User: The target is a PemK/MazF family toxin of a type II toxin-antitoxin system, from a Campylobacteraceae bacterium.

Target sequence: MKRIEQGDIYLVNFGRKYNSEIGKIRPAVIVQHDMLNRTLPHVRYKGVLVVPLTTDDVITEYKITVSKRENLHKDSFIIANWICTIDYTHILFEKGRLTKLRAQEIEELKKRICALM

Starting antibody Fv, numbered sequentially along each chain: VH: DVQLQESGPSLVKPSQTLSLTCSVTGDSLSSNSWSWIRKFPGNRLEYMGFVFDEEVIVYNPSLKSRISITRDTSKNQYYLDLNSVTTEDTATYYCANFSYEYWGQGTLVTVSA VL: DIVLTQSPATLSVTPGNSVSLSCRASQSVDNLLHWYQQKSHESPRLLIKYASTLVSGIPSRFSGSGSGTDFTLSINSVETEDFGMYFCQQTETARTTFGGGTKLEIK

The two are predicted to dock like this:
Amino acid sequence: MKRIEQGDIYLVNFGRKYNSEIGKIRPAVIVQHDMLNRTLPHVRYKGVLVVPLTTDDVITEYKITVSKRENLHKDSFIIANWICTIDYTHILFEKGRLTKLRAQEIEELKKRICALM
Amino acid sequence: DVQLQESGPSLVKPSQTLSLTCSVTGDSLSSNSWSWIRKFPGNRLEYMGFVFDEEVIVYNPSLKSRISITRDTSKNQYYLDLNSVTTEDTATYYCANFSYEYWGQGTLVTVSA
Amino acid sequence: DIVLTQSPATLSVTPGNSVSLSCRASQSVDNLLHWYQQKSHESPRLLIKYASTLVSGIPSRFSGSGSGTDFTLSINSVETEDFGMYFCQQTETARTTFGGGTKLEIK
């Protein structure tokens, strides 16, 4: 089972329309703690907490900018309140890890997520 | 029954743009991702990039923004543009699907004055 | 980037004998290592995915093993149709990379 880590950015299939092969593929960051990531092989329902990235510069106080970098050719944005759970099998491991957030970016994201509650 | 076929010029002059087309039959472009790979003289393979849709395109960083991959779903084709070519871009260019199970036959592009 | 080193560069074998081809990664790629065959004037053909999963339609004399940094492609009882180039590929990172290849030729 492929190991994932907090801050990793992968392409994720965010589901398909009913009876359709077309799904919405987006970059997404793994936000859950690595303790939870290490338990995935041992649990029945393999939910993974992620936040999708968008290139749309949405005006919101919950926005974090991820400047373009290796494998992200455009500036991207994480909108903290778009957090969701996806099934582990929807992570497109075959396309490889795009990049990983820096420690500073991870801490800022956690702060924004906690501010929602 | 998925088939991919590359087309385009076999000779390109230095500093010009190399433009190739991959035609896909037996599958819809919009249901998958599609890649470009090249093989240099001496058998070195290099991944160039892939496209899912207009928002999700990933390029090999080594191509230094010289590369553009686009698609036209109405023609079931996707395209490679490589700018400012040099003789070091001489290679056989392949298109391939998401899982790399289907490849085109390859097209040799020579960059020469 | 992740460098894949294949050895030997050339391997000469008499049909009927068995061989092993090595691929070593400069850092761990877990099981995201794939093997291809390419014969002269043909496109690459996927043989093994995820280090050890045989692709449908590939003869059972091919097998793969390893994880992390050290990987092996084995061909049991080489047949004349098996001669050609063999490449490994890692997909652990989006900048996927290929090894330099091993040429399998008749002894």

All structures and binding outcomes here are computational predictions, with nothing measured.

Round one changes V to L at position 56 of VH and L to V at position 32 of VL. The old residues touch target L11 and K2, respectively. What happens?

Reply: The calculation strongly disfavors the pair. VH L56 reaches target P27, but VH F52 loses target L11 and L92. The larger leucine may crowd its neighbor, though neither replacement is tested alone.

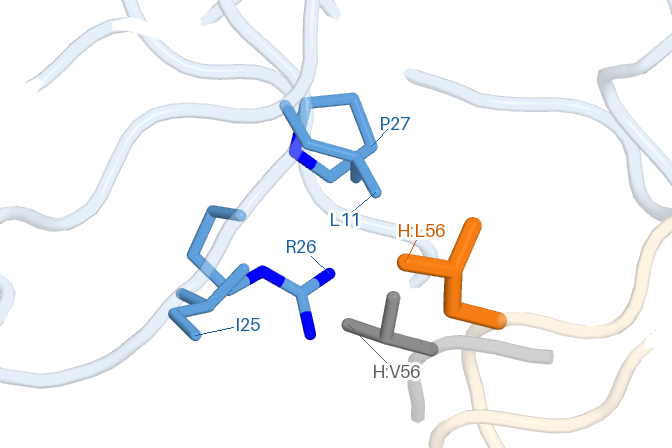
VH V to L at position 56 near target L11 and P27, with the old side chain gray, the new orange and the target blue. Here and below, any dashes link polar atoms that lie close in one sampled model; only those that persist from model to model count as bonds in the text.

User: Next, VL takes E to H at position 92 and A to T at position 94. E92 forms salt bridges with target K2 and R97, A94 touches target N71 and L98, and both backbones bond to target R97.

Reply: This is disfavored. VL T94 hydrogen-bonds to the target backbone, while VL H92 retains just a hydrogen bond to target K2. Removing an acid from between two basic residues is a plausible cost.

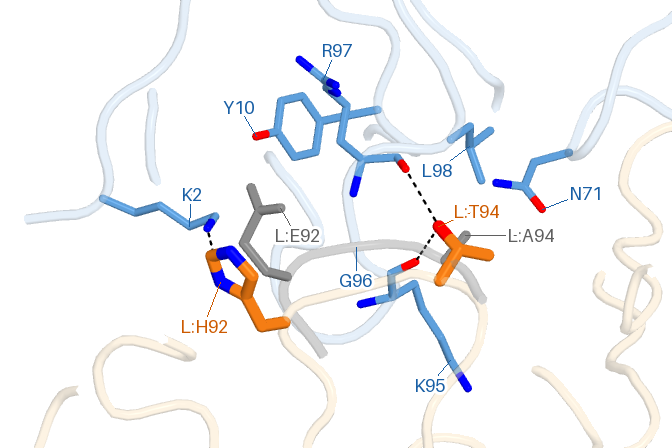
VL E to H at position 92 and A to T at position 94, near target K2 and R97.

User: What about F to R at VH position 98, with D to Y at VL position 30? The phenylalanine lies against target E94 and K95, and the aspartate pairs with target K2.

Reply: The calculation strongly disfavors them and finds no reliable pose. An arginine beside target K95 might be repelled, but the two effects cannot be separated.

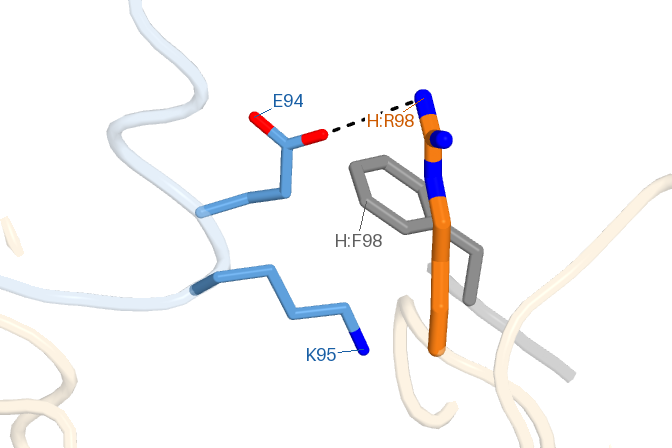
VH F to R at position 98, beside target E94 and K95.

User: Try D to G at position 30 and T to G at position 93, both in VL. D30 has that salt bridge, and T93 grazes target K95, G96 and R97.

Reply: Strongly disfavored, with the placement again uncertain. Two glycines could leave the loops too flexible.

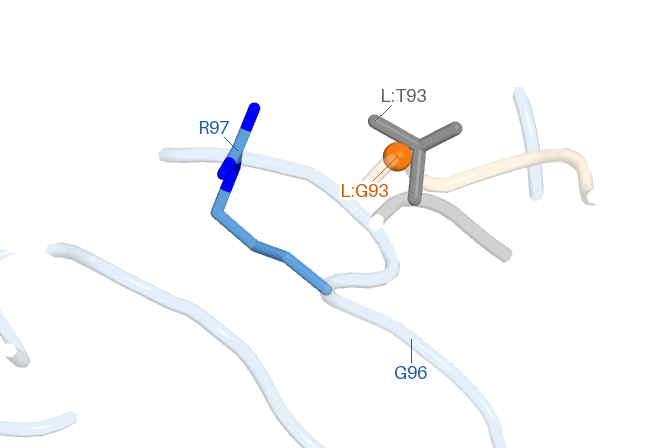
VL T to G at position 93 near target G96 and R97, overlaid on the earlier design's pose.

User: Now Y to Q at VH position 59, which rests on target H73, joins D to Y at VL position 30, the partner of target K2.

Reply: The calculation disfavors this combination. VL Y30 still contacts target K2, without the salt bridge, and VH Q59 only brushes target N71 and H73. An aromatic ring may suit that histidine better.

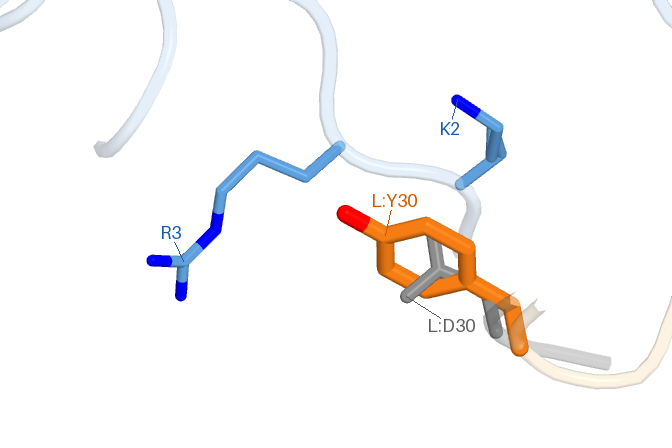
VL D to Y at position 30, near target K2 and R3.

User: In VH, how do F to I at position 52 and V to D at position 58 fare? F52 contacts target L11, I25, L92 and K95, and V58 meets target L98.

Reply: They are heavily disfavored, and no dependable pose emerges. Shrinking one side chain and charging another probably both suit this hydrophobic surface poorly.

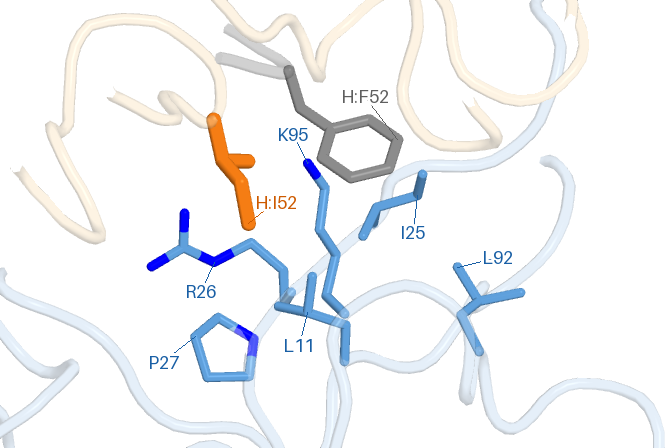
VH F to I at position 52, near target L11, I25 and L92.

User: Suppose that same phenylalanine goes from F to T at VH position 52, alongside T to R at VL position 93, which skims target K95 through R97.

Reply: This too is strongly disfavored, without a trustworthy pose. Threonine likely covers too little hydrophobic surface, and arginine would approach an already positive stretch.

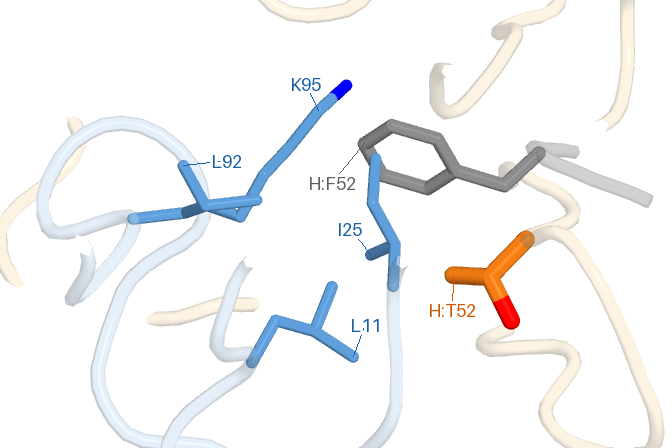
VH F to T at position 52, near target L11 and I25.

User: What if VL combines D to Y at position 30 with A to T at position 94? The originals contact target K2, and target N71, R97 and L98, respectively.

Reply: The calculation favors this pair, which becomes the template, the design that further replacements build on. VL T94 sits against target G96 and L98, VL Y30 grazes target K2, and VH D53 gains a salt bridge to target R26. The contacts offer no clear cause. Both replacements appeared in disfavored pairs, so their earlier partners may have been responsible, or these two may work together.

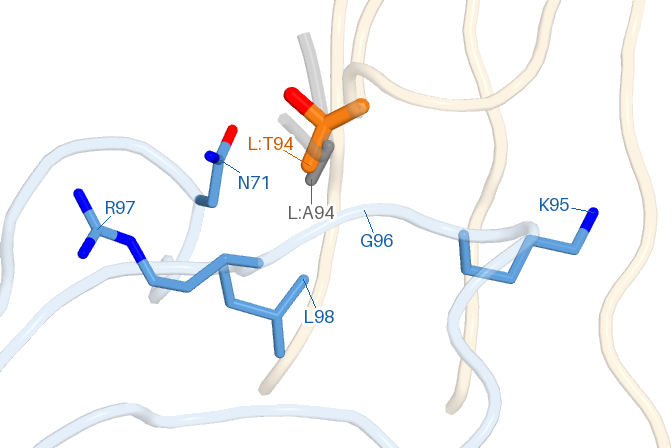
VL A to T at position 94, near target G96 and L98.

User: Next is E to V at VH position 55. The glutamate pairs with target R26, touches target P27 and T55, and bonds backbone to backbone with target H73.

Reply: Valine is favored and joins the template. It keeps the backbone bond and settles against target L72, while VH I57 and Y59 gain contacts with target H73. Both VH salt bridges to target R26 disappear, suggesting that nonpolar fit matters more here than charge pairing.

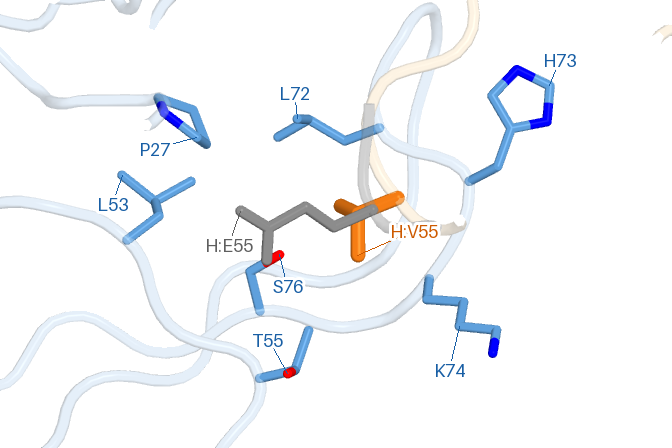
VH E to V at position 55, near target L72, H73 and K74.

User: And S to R at position 30 with F to I at position 52, both in VH? S30 has no lasting contact, while F52 covers target L11 and I25.

Reply: These are disfavored. VH R30 finds no partner, and VH I52 holds target L11 but loses I25. The ring is probably needed to span both.

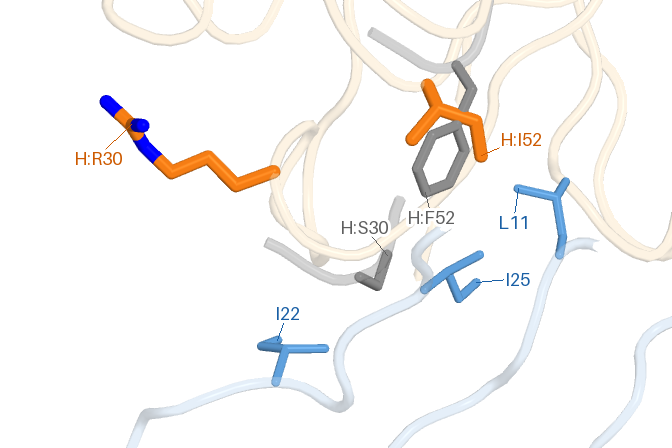
VH S to R at position 30 and F to I at position 52, with target L11, I22 and I25.

User: Consider E to T at VH position 54, now against target K74, and T to H at VL position 94, against target G96 and L98.

Reply: The calculation disfavors them by a wide margin. VH T54 hydrogen-bonds to target K74, but VL H94 makes only glancing contacts. Histidine may be too bulky there, and losing an acid near lysine could also hurt.

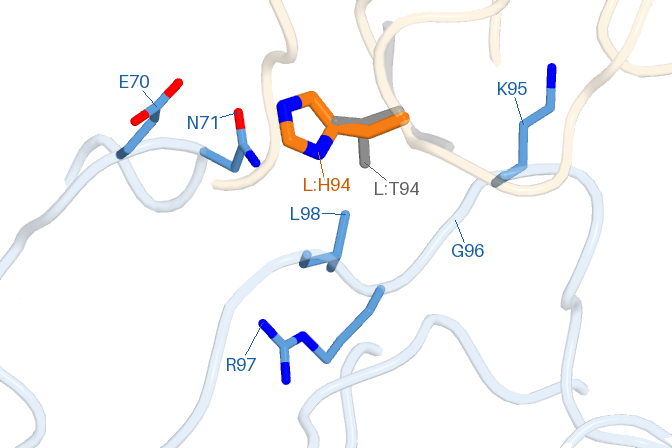
VL T to H at position 94, near target N71, G96 and L98.

User: How about Y to R at VL position 50? The tyrosine lies against target E94 and hydrogen-bonds to it.

Reply: The calculation is essentially indifferent, so the template stays. Arginine forms a salt bridge with target E94, apparently an even trade for the tyrosine's contacts.

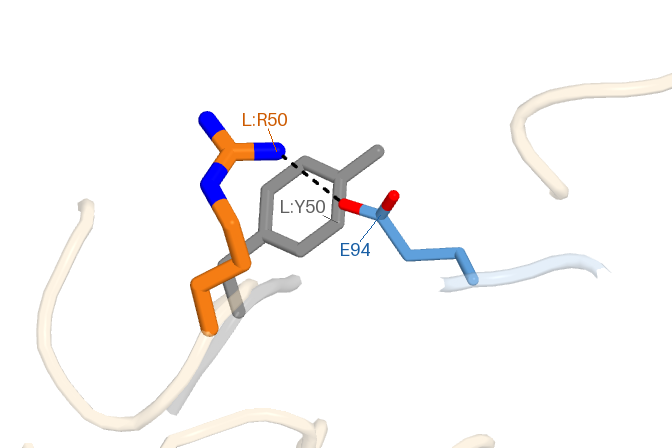
VL Y to R at position 50, beside target E94.

User: Now VH takes F to V at position 50 and Y to G at position 100. F50 presses on target L11 and K95, and Y100 just reaches that lysine.

Reply: The pair is sharply disfavored and yields no convincing pose. Removing two rings may strip away the surface that cradles target K95.

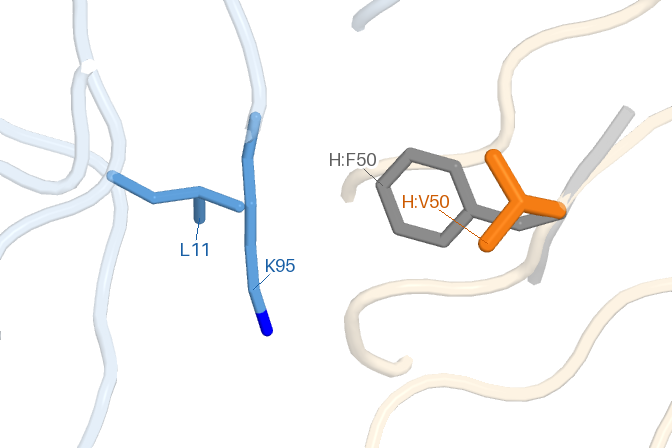
VH F to V at position 50, near target L11 and K95.

User: In VL, try Y to Q at position 30 and L to N at position 32. In the template, Y30 contacts target M1 and K2, and L32 contacts target F93 and E94.

Reply: The calculation strongly disfavors both together. VL Q30 makes only faint contact, VL N32 has none that persists, and VL Y50 loses target E94. Polar amides seem poor substitutes for this nonpolar packing.

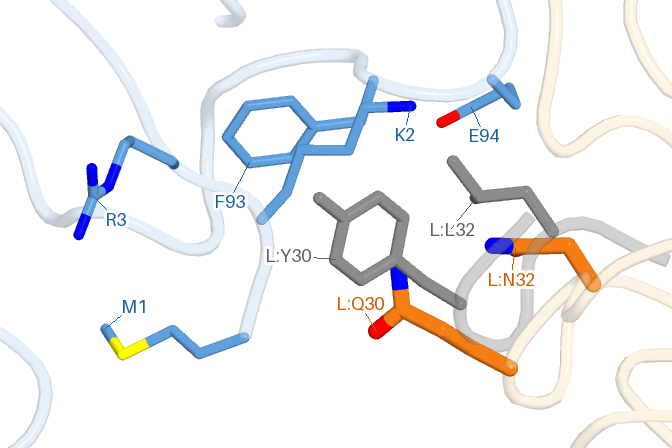
VL Y to Q at position 30 and L to N at position 32, near target M1, K2 and F93.

User: What does Y to L at VH position 100 do alone, given the tyrosine's light touch on target K95?

Reply: It is disfavored. Leucine makes no stable contact, and VH E54, I57 and F98 each lose an interaction. The tyrosine may help by positioning the binder's loops.

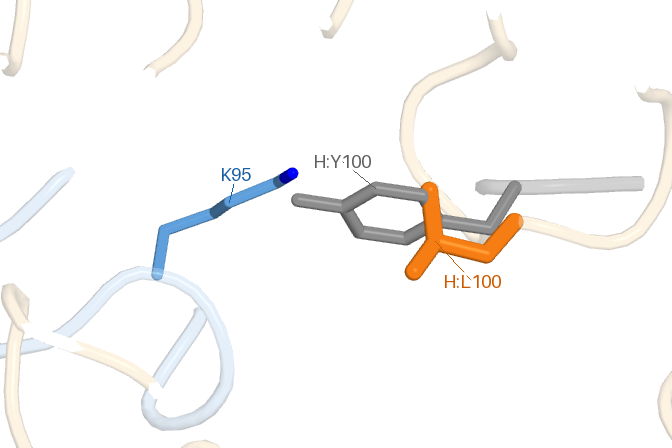
VH Y to L at position 100, near target K95.

User: Next come S to K at position 31 and N to T at position 32 in VH. Neither original consistently touches the target.

Reply: The calculation shows no real preference, and the template stands. VH T32 meets target I22 and VH K31 brushes it, but that contact seems to add little.

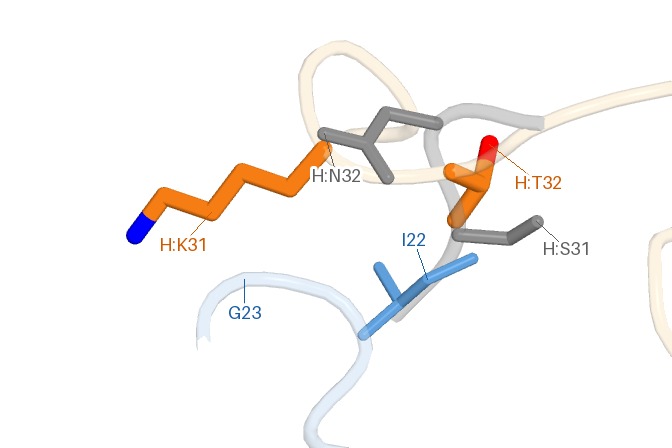
VH S to K at position 31 and N to T at position 32, near target I22 and G23.

User: And at those same unengaged VH sites, S to V at position 31 with N to D at position 32?

Reply: Again the result is about level, so neither is kept. VH V31 rests on target I22 and VH D32 stays unengaged, further suggesting that I22 offers little.

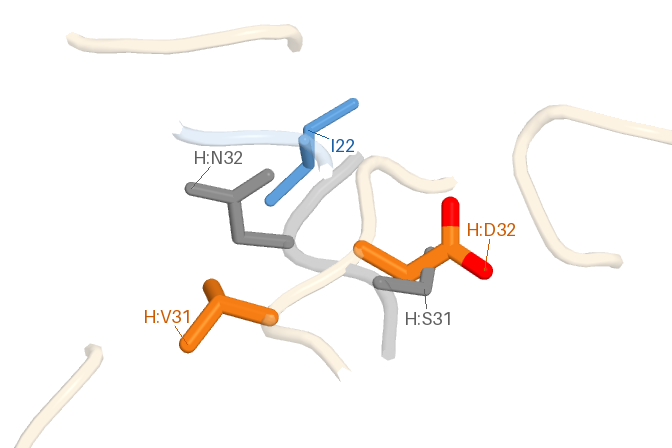
VH S to V at position 31 and N to D at position 32, near target I22.

User: What about S to N at VH position 31, still without a partner, and T to V at VL position 91? The threonine touches target E94 and hydrogen-bonds to its backbone.

Reply: This pair is favored by the calculation and carried forward. VH N31 hydrogen-bonds to the backbone of target G23 and I25 and lies against K24 and I25. VL V91 gives up the hydrogen bond but still touches target E94. The amide plausibly supplies bonds that lysine and valine did not at VH position 31, though either replacement could contribute.

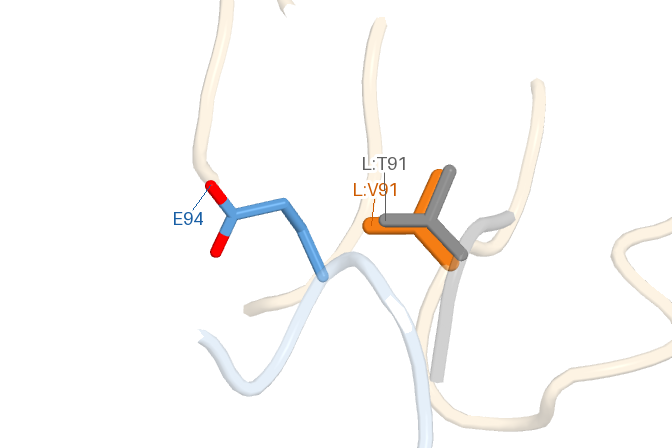
VL T to V at position 91, beside target E94.

User: Which design is best overall, and what does this target want?

Reply: The calculation strongly favors the latest template over the start. It carries VH N31 and V55, with VL Y30, V91 and T94.

Its sequence is: VH: DVQLQESGPSLVKPSQTLSLTCSVTGDSLSNNSWSWIRKFPGNRLEYMGFVFDEVVIVYNPSLKSRISITRDTSKNQYYLDLNSVTTEDTATYYCANFSYEYWGQGTLVTVSA VL: DIVLTQSPATLSVTPGNSVSLSCRASQSVYNLLHWYQQKSHESPRLLIKYASTLVSGIPSRFSGSGSGTDFTLSINSVETEDFGMYFCQQVETTRTTFGGGTKLEIK

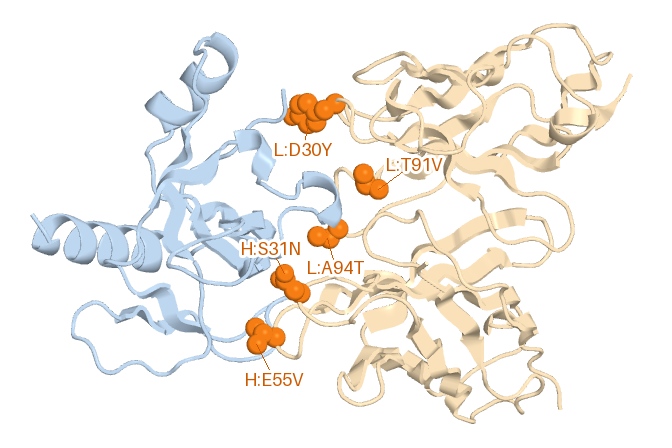
The whole final complex, target pale blue and binder pale orange, with side chains that differ from the start as orange spheres.

The predictions favor aromatic rings at VH 50 and 52 over target L11, I25 and K95, and compact nonpolar residues at VH 55, 56 and 58 along target L11, P27 and N71 to K74. VH 55 and 57 add backbone bonds. They also favor retaining VH Y59 against target H73, VH F98 and Y100 near target K95, and an amide at VH 31 for the target backbone.

In VL, the preferred arrangement has Y30 and L32 on target M1, K2 and F93, an acid at 92 for target K2, and small residues at 91 and 94. Either tyrosine or arginine at VL 50 serves target E94.

The predictions argue against trimming the central rings, adding glycines, putting positive charge near target K95 and R97, or making the nonpolar contacts polar. Most of these lessons come from paired replacements, so individual contributions remain uncertain.